The target is an NAD(P)-binding domain-containing protein from Limosilactobacillus fermentum. Its site is a mostly helical surface, mixing nonpolar and charged side chains, with loops and strands alongside.

Target sequence: MKGKMVIKMQVRIIGGEKLVAPVAQALTEQGAAVTTTADFSGTLAPETTLVWLPNPLDPVGDLVADLVALVDRSPAPKRIVMHGVPGTADDASPEQVGAWFQTAGTSLVMEHLYAVKMIDELEHPYVIVRTPPVTGRGGNVKGEGEPIQQATVGQEETVALITTAVTTEQYVNQSVGLG

The starting design is a 67-residue minibinder: MRRGFSLAEFYEKLYDLVKNSPEILRLMIRYSENALADALARGTISREEAEALRALIKKLEERLAEV

In silico complex, binder last:
């Protein structure tokens, strides 16, 4: 009975600097084997959960092609989790989103809608975690179609929601918001 | 964004949002072309839906010439 190893949850985090470290720390504390990279290089180990934490204003509509290519050349991921923005689940207008991120809201929402749709088309389990800028405090969990009510949210609350999206089945194949 | 939308249906729903901005029309054209190419490569799009998406791209290109 001793030829089997206990397999840790395998997580690969790709993305920007701000949320990567605290999400990696939280997942490591929960027993996951976490690898972090800035890019979509290499391949995924079997049964890896892929976590994409872009900066909100990154060109995610272009970058998602790299995520798709990574998934295509790898064993099927266990799950894909992306940190996204409001306005992609009937939860905010493009004008609100533009004000929150201080950018052209329709363009931002359009890029994120495309990225999410391309992830959906891969037909693997996924979760989208939508937040406004992570520069404030708090935030309440919101389902699809529920208005985001805060212009900013807290990092602790964002990390907790992303961690829940990675480690539980609660939001699989859903878009969940904070705010 | 909801599971089960065809690519053509997804982009048709966005037309009214984007039709008056040249910058966003260019973006949508590029994304629609990329989505079509990807869906053809994966075998996840029917002939009919591919034709619908091509028609949408043409509609977007024609609209872009107007604005």
């Amino acid at each position: 009975m001793k030829g089997k190893m206990v397999i840790k949850m395998q997580v690969r985090i790709i993305g920007g600097e701000k949320l990567v470290a605290p999400v990696a720390q939280a997942l490591t504390e929960q027993g996951a084997a976490v690898t972090t990279t800035a890019d979509f290089s290499g391949t995924l180990a079997p049964e890896t959960t892929l976590v994409w934490l872009p900066n909100p204003l990154d060109p995610v509509g272009d970058l998602v092609a790299d995520l798709v290519a990574l998934v295509d050349r790898s064993p099927a991921p266990k799950r894909i989790v992306m940190h996204g923005v409001p306005g992609t689940a009937d939860d905010a207008s493009p004008e609100q989103v533009g004000a929150w991120f201080q950018t052209a809201g329709t363009s931002l929402v359009m890029e994120h809608l495309y990225a999410v749709k391309m992830i959906d088309e891969l037909e693997h389990p996924y979760v989208i975690v939508r937040t406004p800028p992570v520069t404030g405090r708090g935030g309440n969990v919101k389902g699809e179609g529920e208005p985001i009510q805060q212009a900013t949210v807290g990092q602790e609350e964002t990390v907790a929601l992303i961690t829940t999206a990675v480690t539980t089945e609660q939001y699989v194949n859903q878009s969940v918001g904070l705010g | 964004m909801r599971r089960g939308f065809s690519l053509a249906e997804f982009y048709e729903k966005l037309y009214d949002l984007v039709k008056n901005s040249p910058e966003i029309l260019r973006l949508m054209i590029r994304y629609s072309e990329n989505a079509l190419a990807d869906a053809l490569a994966r075998g996840t799009i029917s002939r009919e839906e591919a034709e619908a998406l091509r028609a949408l791209i043409k509609k977007l290109e024609e609209r872009l010439a107007e604005v």

Two binder helices lie across target M110, L113, Y114 and K117, while the binder's N-terminal loop reaches toward target E144 and N173. All structures and effects on binding described here are computed estimates, and none has been measured. Each trial is compared with the reference, meaning the best design up to that point.

In trial 1, R2H with R42Q makes predicted binding weaker. In the reference, binder R2 forms a salt bridge with target E144, and binder R42 forms another with target D72. Glutamine is neutral and histidine mostly so, making lost charge pairing a plausible cause, although the variant has no reliable pose to inspect.

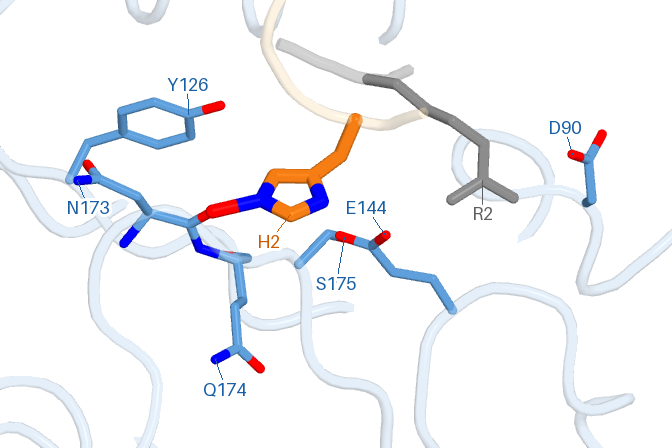
R2H near target Y126, E144 and N173, with the old side chain in gray, the new one in orange and target residues in blue. The close-ups each come from a single predicted structure, whose polar contacts are dashed; some don't hold up in repeat predictions, and the text doesn't count them.

With M1W, I24H and M28F in trial 2, modelled binding holds about steady. The tryptophan gives up methionine's contact with target L113 and only grazes target N173. On helix 2, the histidine trades contact with target M110 for a hydrogen bond to target S107, while the phenylalanine stays against M110. Gains and losses may cancel, and the reference is unchanged.

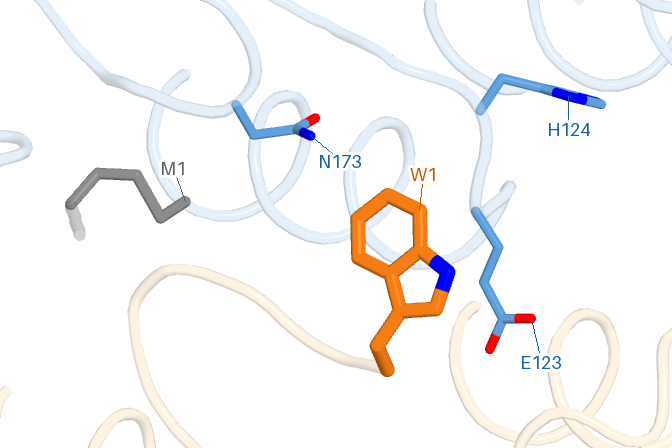
M1W near target E123, H124 and N173, with the old binder laid onto the new pose.

If A35S and R42P are engineered into the binder, as in trial 3, the target is expected to find it a looser partner. Binder A35 originally brushes target Y114 and M118, a largely nonpolar setting for a serine. Proline cannot make the salt bridge to target D72 and may distort helix 2. The variant cannot be placed with confidence, so both explanations are inferences.

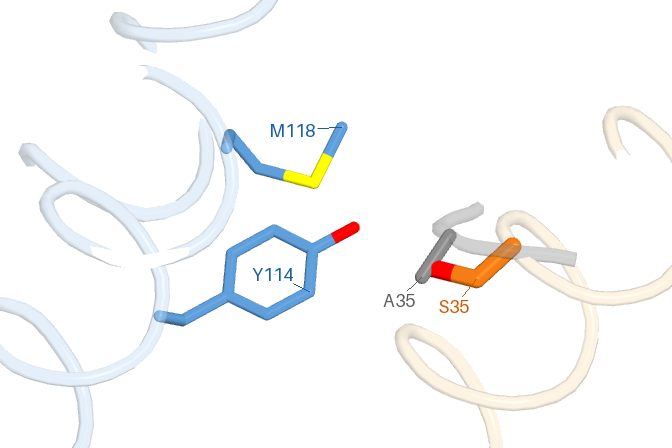
A35S beside target Y114 and M118.

Introduced in trial 4, L14Y and Y31G compromise predicted affinity. Binder L14 has only marginal contact with target L113, whereas the ring of binder Y31 rests against target G61, E111 and Y114. Glycine removes that ring and tends to destabilize a helix. This seems the likelier cause, but no dependable pose emerges and neither substitution is tested alone.

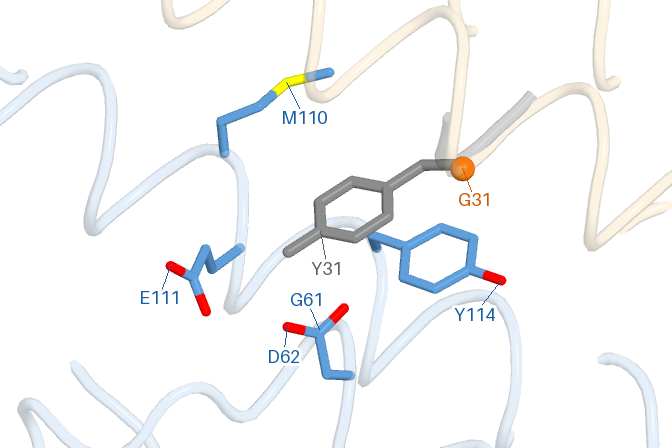
Y31G near target G61, E111 and Y114, with the variant laid onto the earlier pose.

For M28R, R30F and A35G in trial 5, the predicted outcome is a loss of affinity. Arginine puts a charge where binder M28 meets the nonpolar side chain of target M110, and phenylalanine removes the salt bridge to target D62. Glycine may also loosen helix 2. Any of these could matter, and where this variant sits is uncertain.

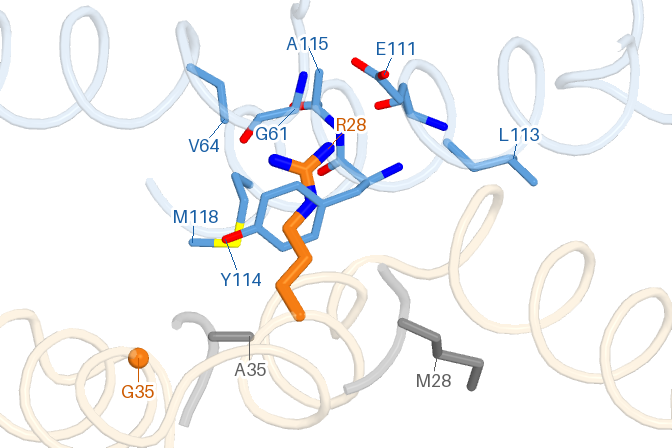
M28R and A35G near target E111, Y114 and M118, with the variant laid onto the earlier pose.

Trial 6 brings L7Y and L17F, and the binder's computed hold on the target is far tighter. Both put aromatic rings on helix 1. Binder position 7 keeps target K117 and exchanges target E121 for Y114, plausibly a better neighbor for a broad ring. The phenylalanine retains target P94 and T106 and also reaches E95.

The binder's N-terminal loop gains hydrogen bonds to target S175 and E144, while binder R30 loses its salt bridge to target D62. This trial cannot divide the credit between the substitutions, and both are carried forward in the new reference.

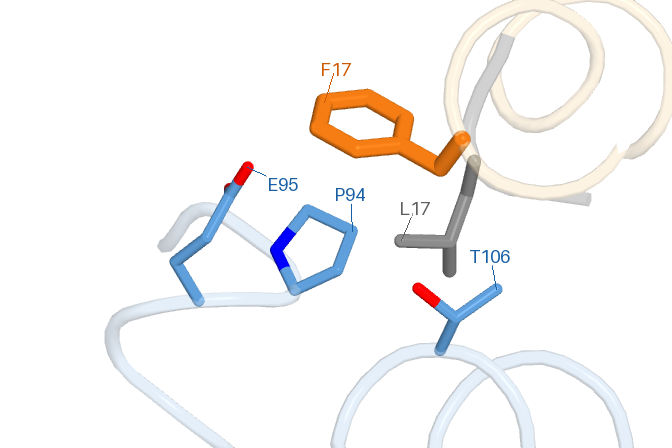
L17F near target P94, E95 and T106, with the old binder laid onto the new pose.

In trial 7, R3K, G4K and Y11W make predicted binding far weaker. Binder R3 hydrogen-bonds to the target backbone at E123 and N173, but the lysine replacing it finds no lasting partner. Tryptophan keeps target M110 yet loses both tyrosine's hydrogen bond to that residue's backbone and the contact with target L113. New salt bridges from binder K4 to target D120, E121 and E123 apparently fail to compensate.

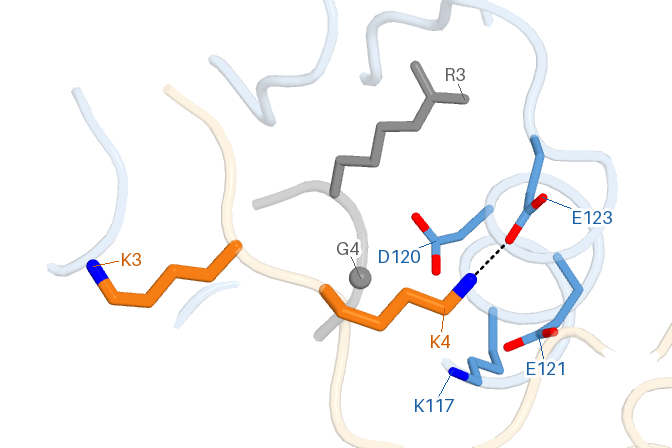
R3K and G4K near target D120, E121 and E123, with the old binder laid onto the new pose.

With R3K, F5I and Y31D in trial 8, modelled binding weakens. The binder adopts another pose, in which its position 3 lets go of target E123 and N173, and its position 5 of target V116, K117 and D120. The aspartate ends up by target T106. A short acid is probably a poor replacement for a ring lying next to target E111.

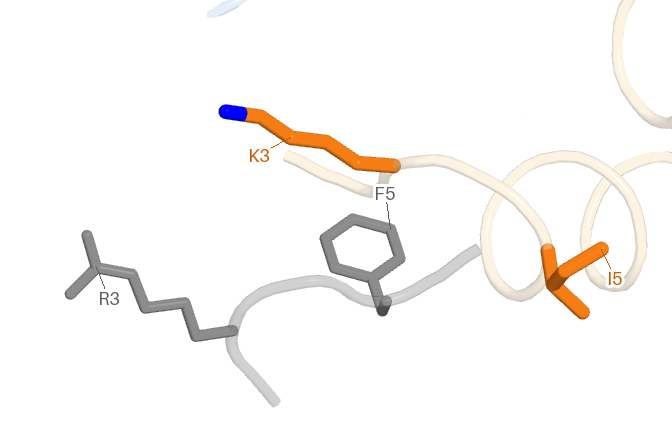
R3K and F5I, with the old binder laid onto the new pose and no target residue near enough to draw.

If the binder takes Y31F and T44R, as in trial 9, it is predicted to be a far looser partner. Phenylalanine preserves the contacts with target G61, E111 and Y114, so these reveal no cost of removing the hydroxyl. Arginine stays against target E123 but loses threonine's hydrogen bond to target E121. That loss may contribute, as may a shift of binder M1, which stops packing against target T88 and V116.

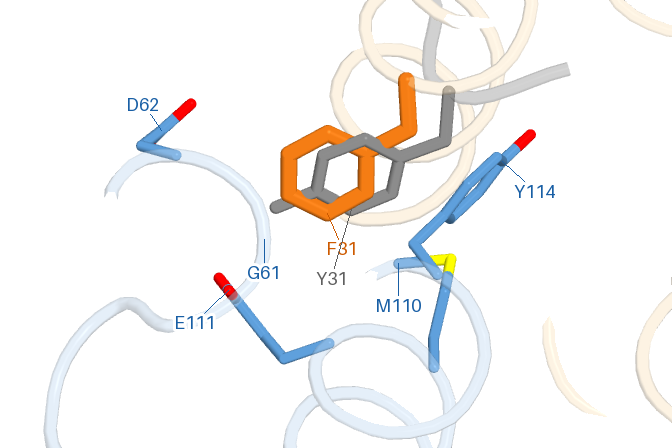
Y31F beside target G61, E111 and Y114.

Introduced in trial 10, R3K, F17Q and A35F give a lower computed affinity. Here the lysine does engage, bonding to the backbone of target H124. Glutamine loses target E95 but hydrogen-bonds to target T106, and binder position 35 moves from target Y114 to K117, M118 and E121. Every new side chain finds partners, so the contacts explain little, though binder M1 loses its backbone bond with target S175.

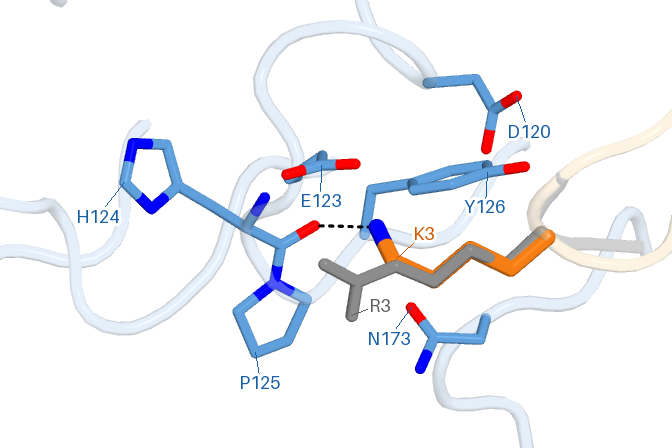
R3K near target E123, H124, Y126 and N173.

For Y7L, Y11I and L27I in trial 11, the prediction is a large loss of affinity. The leucine leaves target Y114 and only skims K117. Binder I11 has no stable contact, where tyrosine covers target M110 and L113 and bonds to the M110 backbone. Binder position 27 still meets M110, which suggests that the missing tyrosines are the main cost: their replacements have neither the reach nor the hydroxyl.

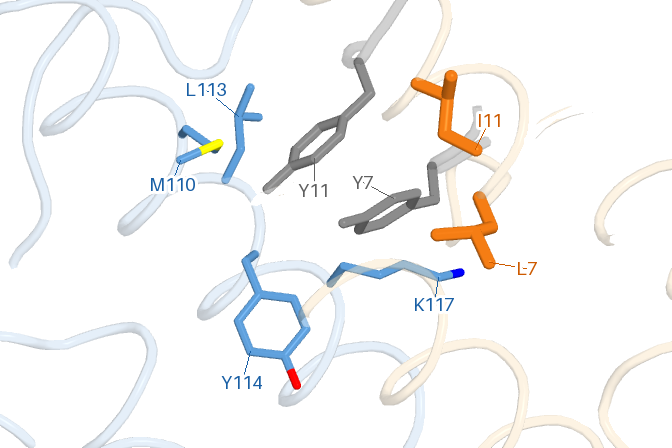
Y7L and Y11I near target M110, L113, Y114 and K117.

Trial 12 brings F10E, F17L and L27Q, and the modelled hold is tighter. Glutamate keeps the contact with target L113 and glutamine keeps target M110, perhaps through their methylene groups. The restored leucine touches target P94 and T106 but not E95.

These contacts hardly explain a gain, especially with binder E10 near the like charge of target D90. The benefit may lie in new packing elsewhere: binder Y7, V18 and A39 now meet target L113, T106 and E121, respectively. Binder M1 sheds the same contacts as in trials 7 and 9, casting doubt on its part in those losses. All three substitutions enter the reference.

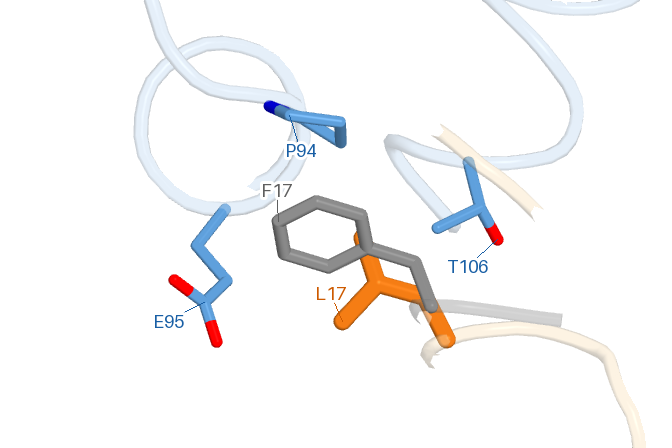
F17L beside target P94, E95 and T106.

In trial 13, F5I and A39I make predicted binding weaker. Binder I5 retains target V116 and K117 and adds D120, while binder I39 stays on target E121. The cost may be indirect, since binder Y7, V18 and A35 come away from target L113, T106 and Y114, respectively. The branched side chains possibly alter how the helices seat.

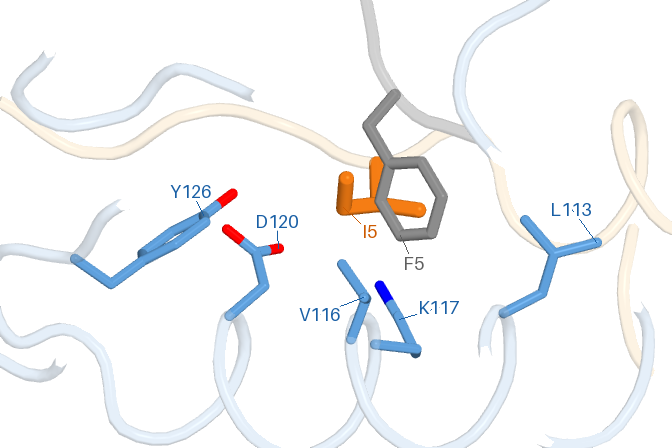
F5I near target V116, K117 and D120.

With I24M and N34R in trial 14, computed binding is about the same. Methionine settles against target T106, which isoleucine only brushes, and arginine adds a salt bridge to target D62 while keeping Y114. However, the packing that binder Y7, V18 and A39 gain in trial 12 disappears, perhaps offsetting these additions. Neither substitution is kept.

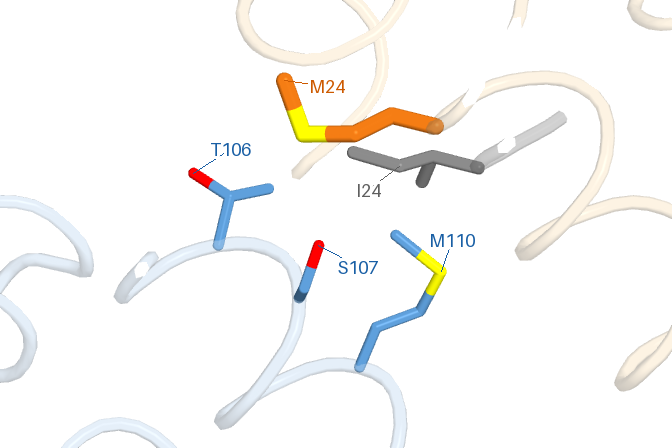
I24M beside target T106, S107 and M110.

If F5Y, Y7E and L17M are built in, as in trial 15, the target is expected to find the binder a far looser partner. The pose changes: binder position 5 disengages, the glutamate lies by target A104, and the methionine moves to target G61, E111 and Y114. Replacing the ring that spans target L113, Y114 and K117 with an acid is a plausible trigger, though it is not isolated.

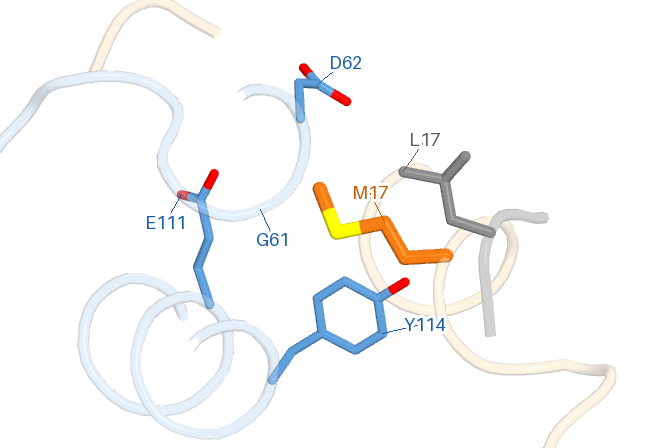
L17M near target G61, E111 and Y114, with the old binder laid onto the new pose.

Introduced in trial 16, L17Q and Y31D severely reduce predicted affinity. In the reference, the leucine lies on target P94 and T106, and the tyrosine on target G61, M110, E111 and Y114. Neither polar replacement holds a contact, and the binder sits differently. Both variants carrying Y31D change pose, which hints that this ring helps position helix 2.

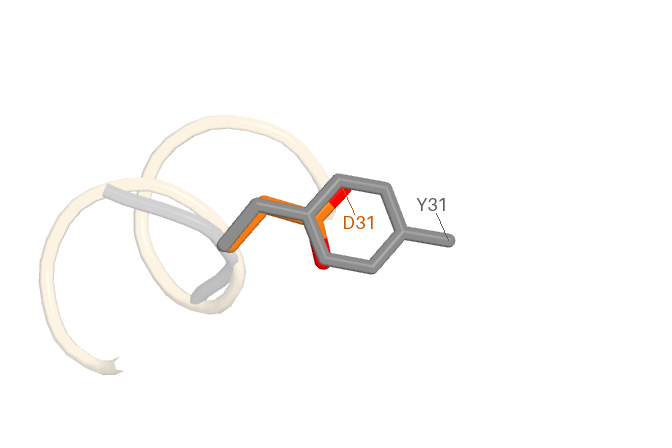
Y31D, with the old binder laid onto the new pose and no target residue near enough to draw.

The best design overall comes from trial 12. It differs from the start by L7Y, F10E and L27Q, has a confidently modelled interface, and is predicted to bind far better.

Final sequence: MRRGFSYAEEYEKLYDLVKNSPEILRQMIRYSENALADALARGTISREEAEALRALIKKLEERLAEV

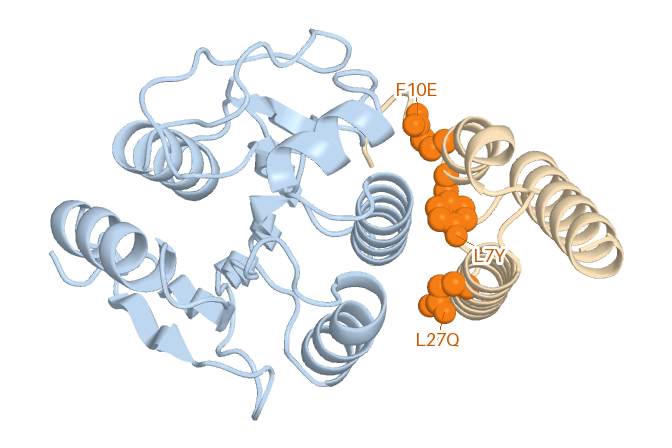
The final complex, with the target in pale blue, the binder in pale orange and side chains that differ from the start as orange spheres.

The predictions favor a binder that covers target M110, L113, Y114 and K117 with aromatic side chains. Tyrosines at binder positions 7, 11 and 31 appear to carry this interface, with Y11 also bonding to the target backbone. Binder F5 against target V116 and K117, and a nonpolar residue at binder position 17 against target P94 and T106, extend it. At the acidic edges, the favored design pairs binder R2 with target E144, binder R42 with target D72, and binder T44 with target E121. Binder positions 10 and 27 accept glutamate and glutamine, and position 24 tolerates some variety.

The predictions disfavor variants that shrink or acidify the central tyrosines, put isoleucine at binder position 5, or remove those edge pairings. Even aromatic swaps at binder positions 11 and 31 accompany large losses, and extra salt bridges do not reliably help. Because every trial combines substitutions, each preference for a single position remains an inference.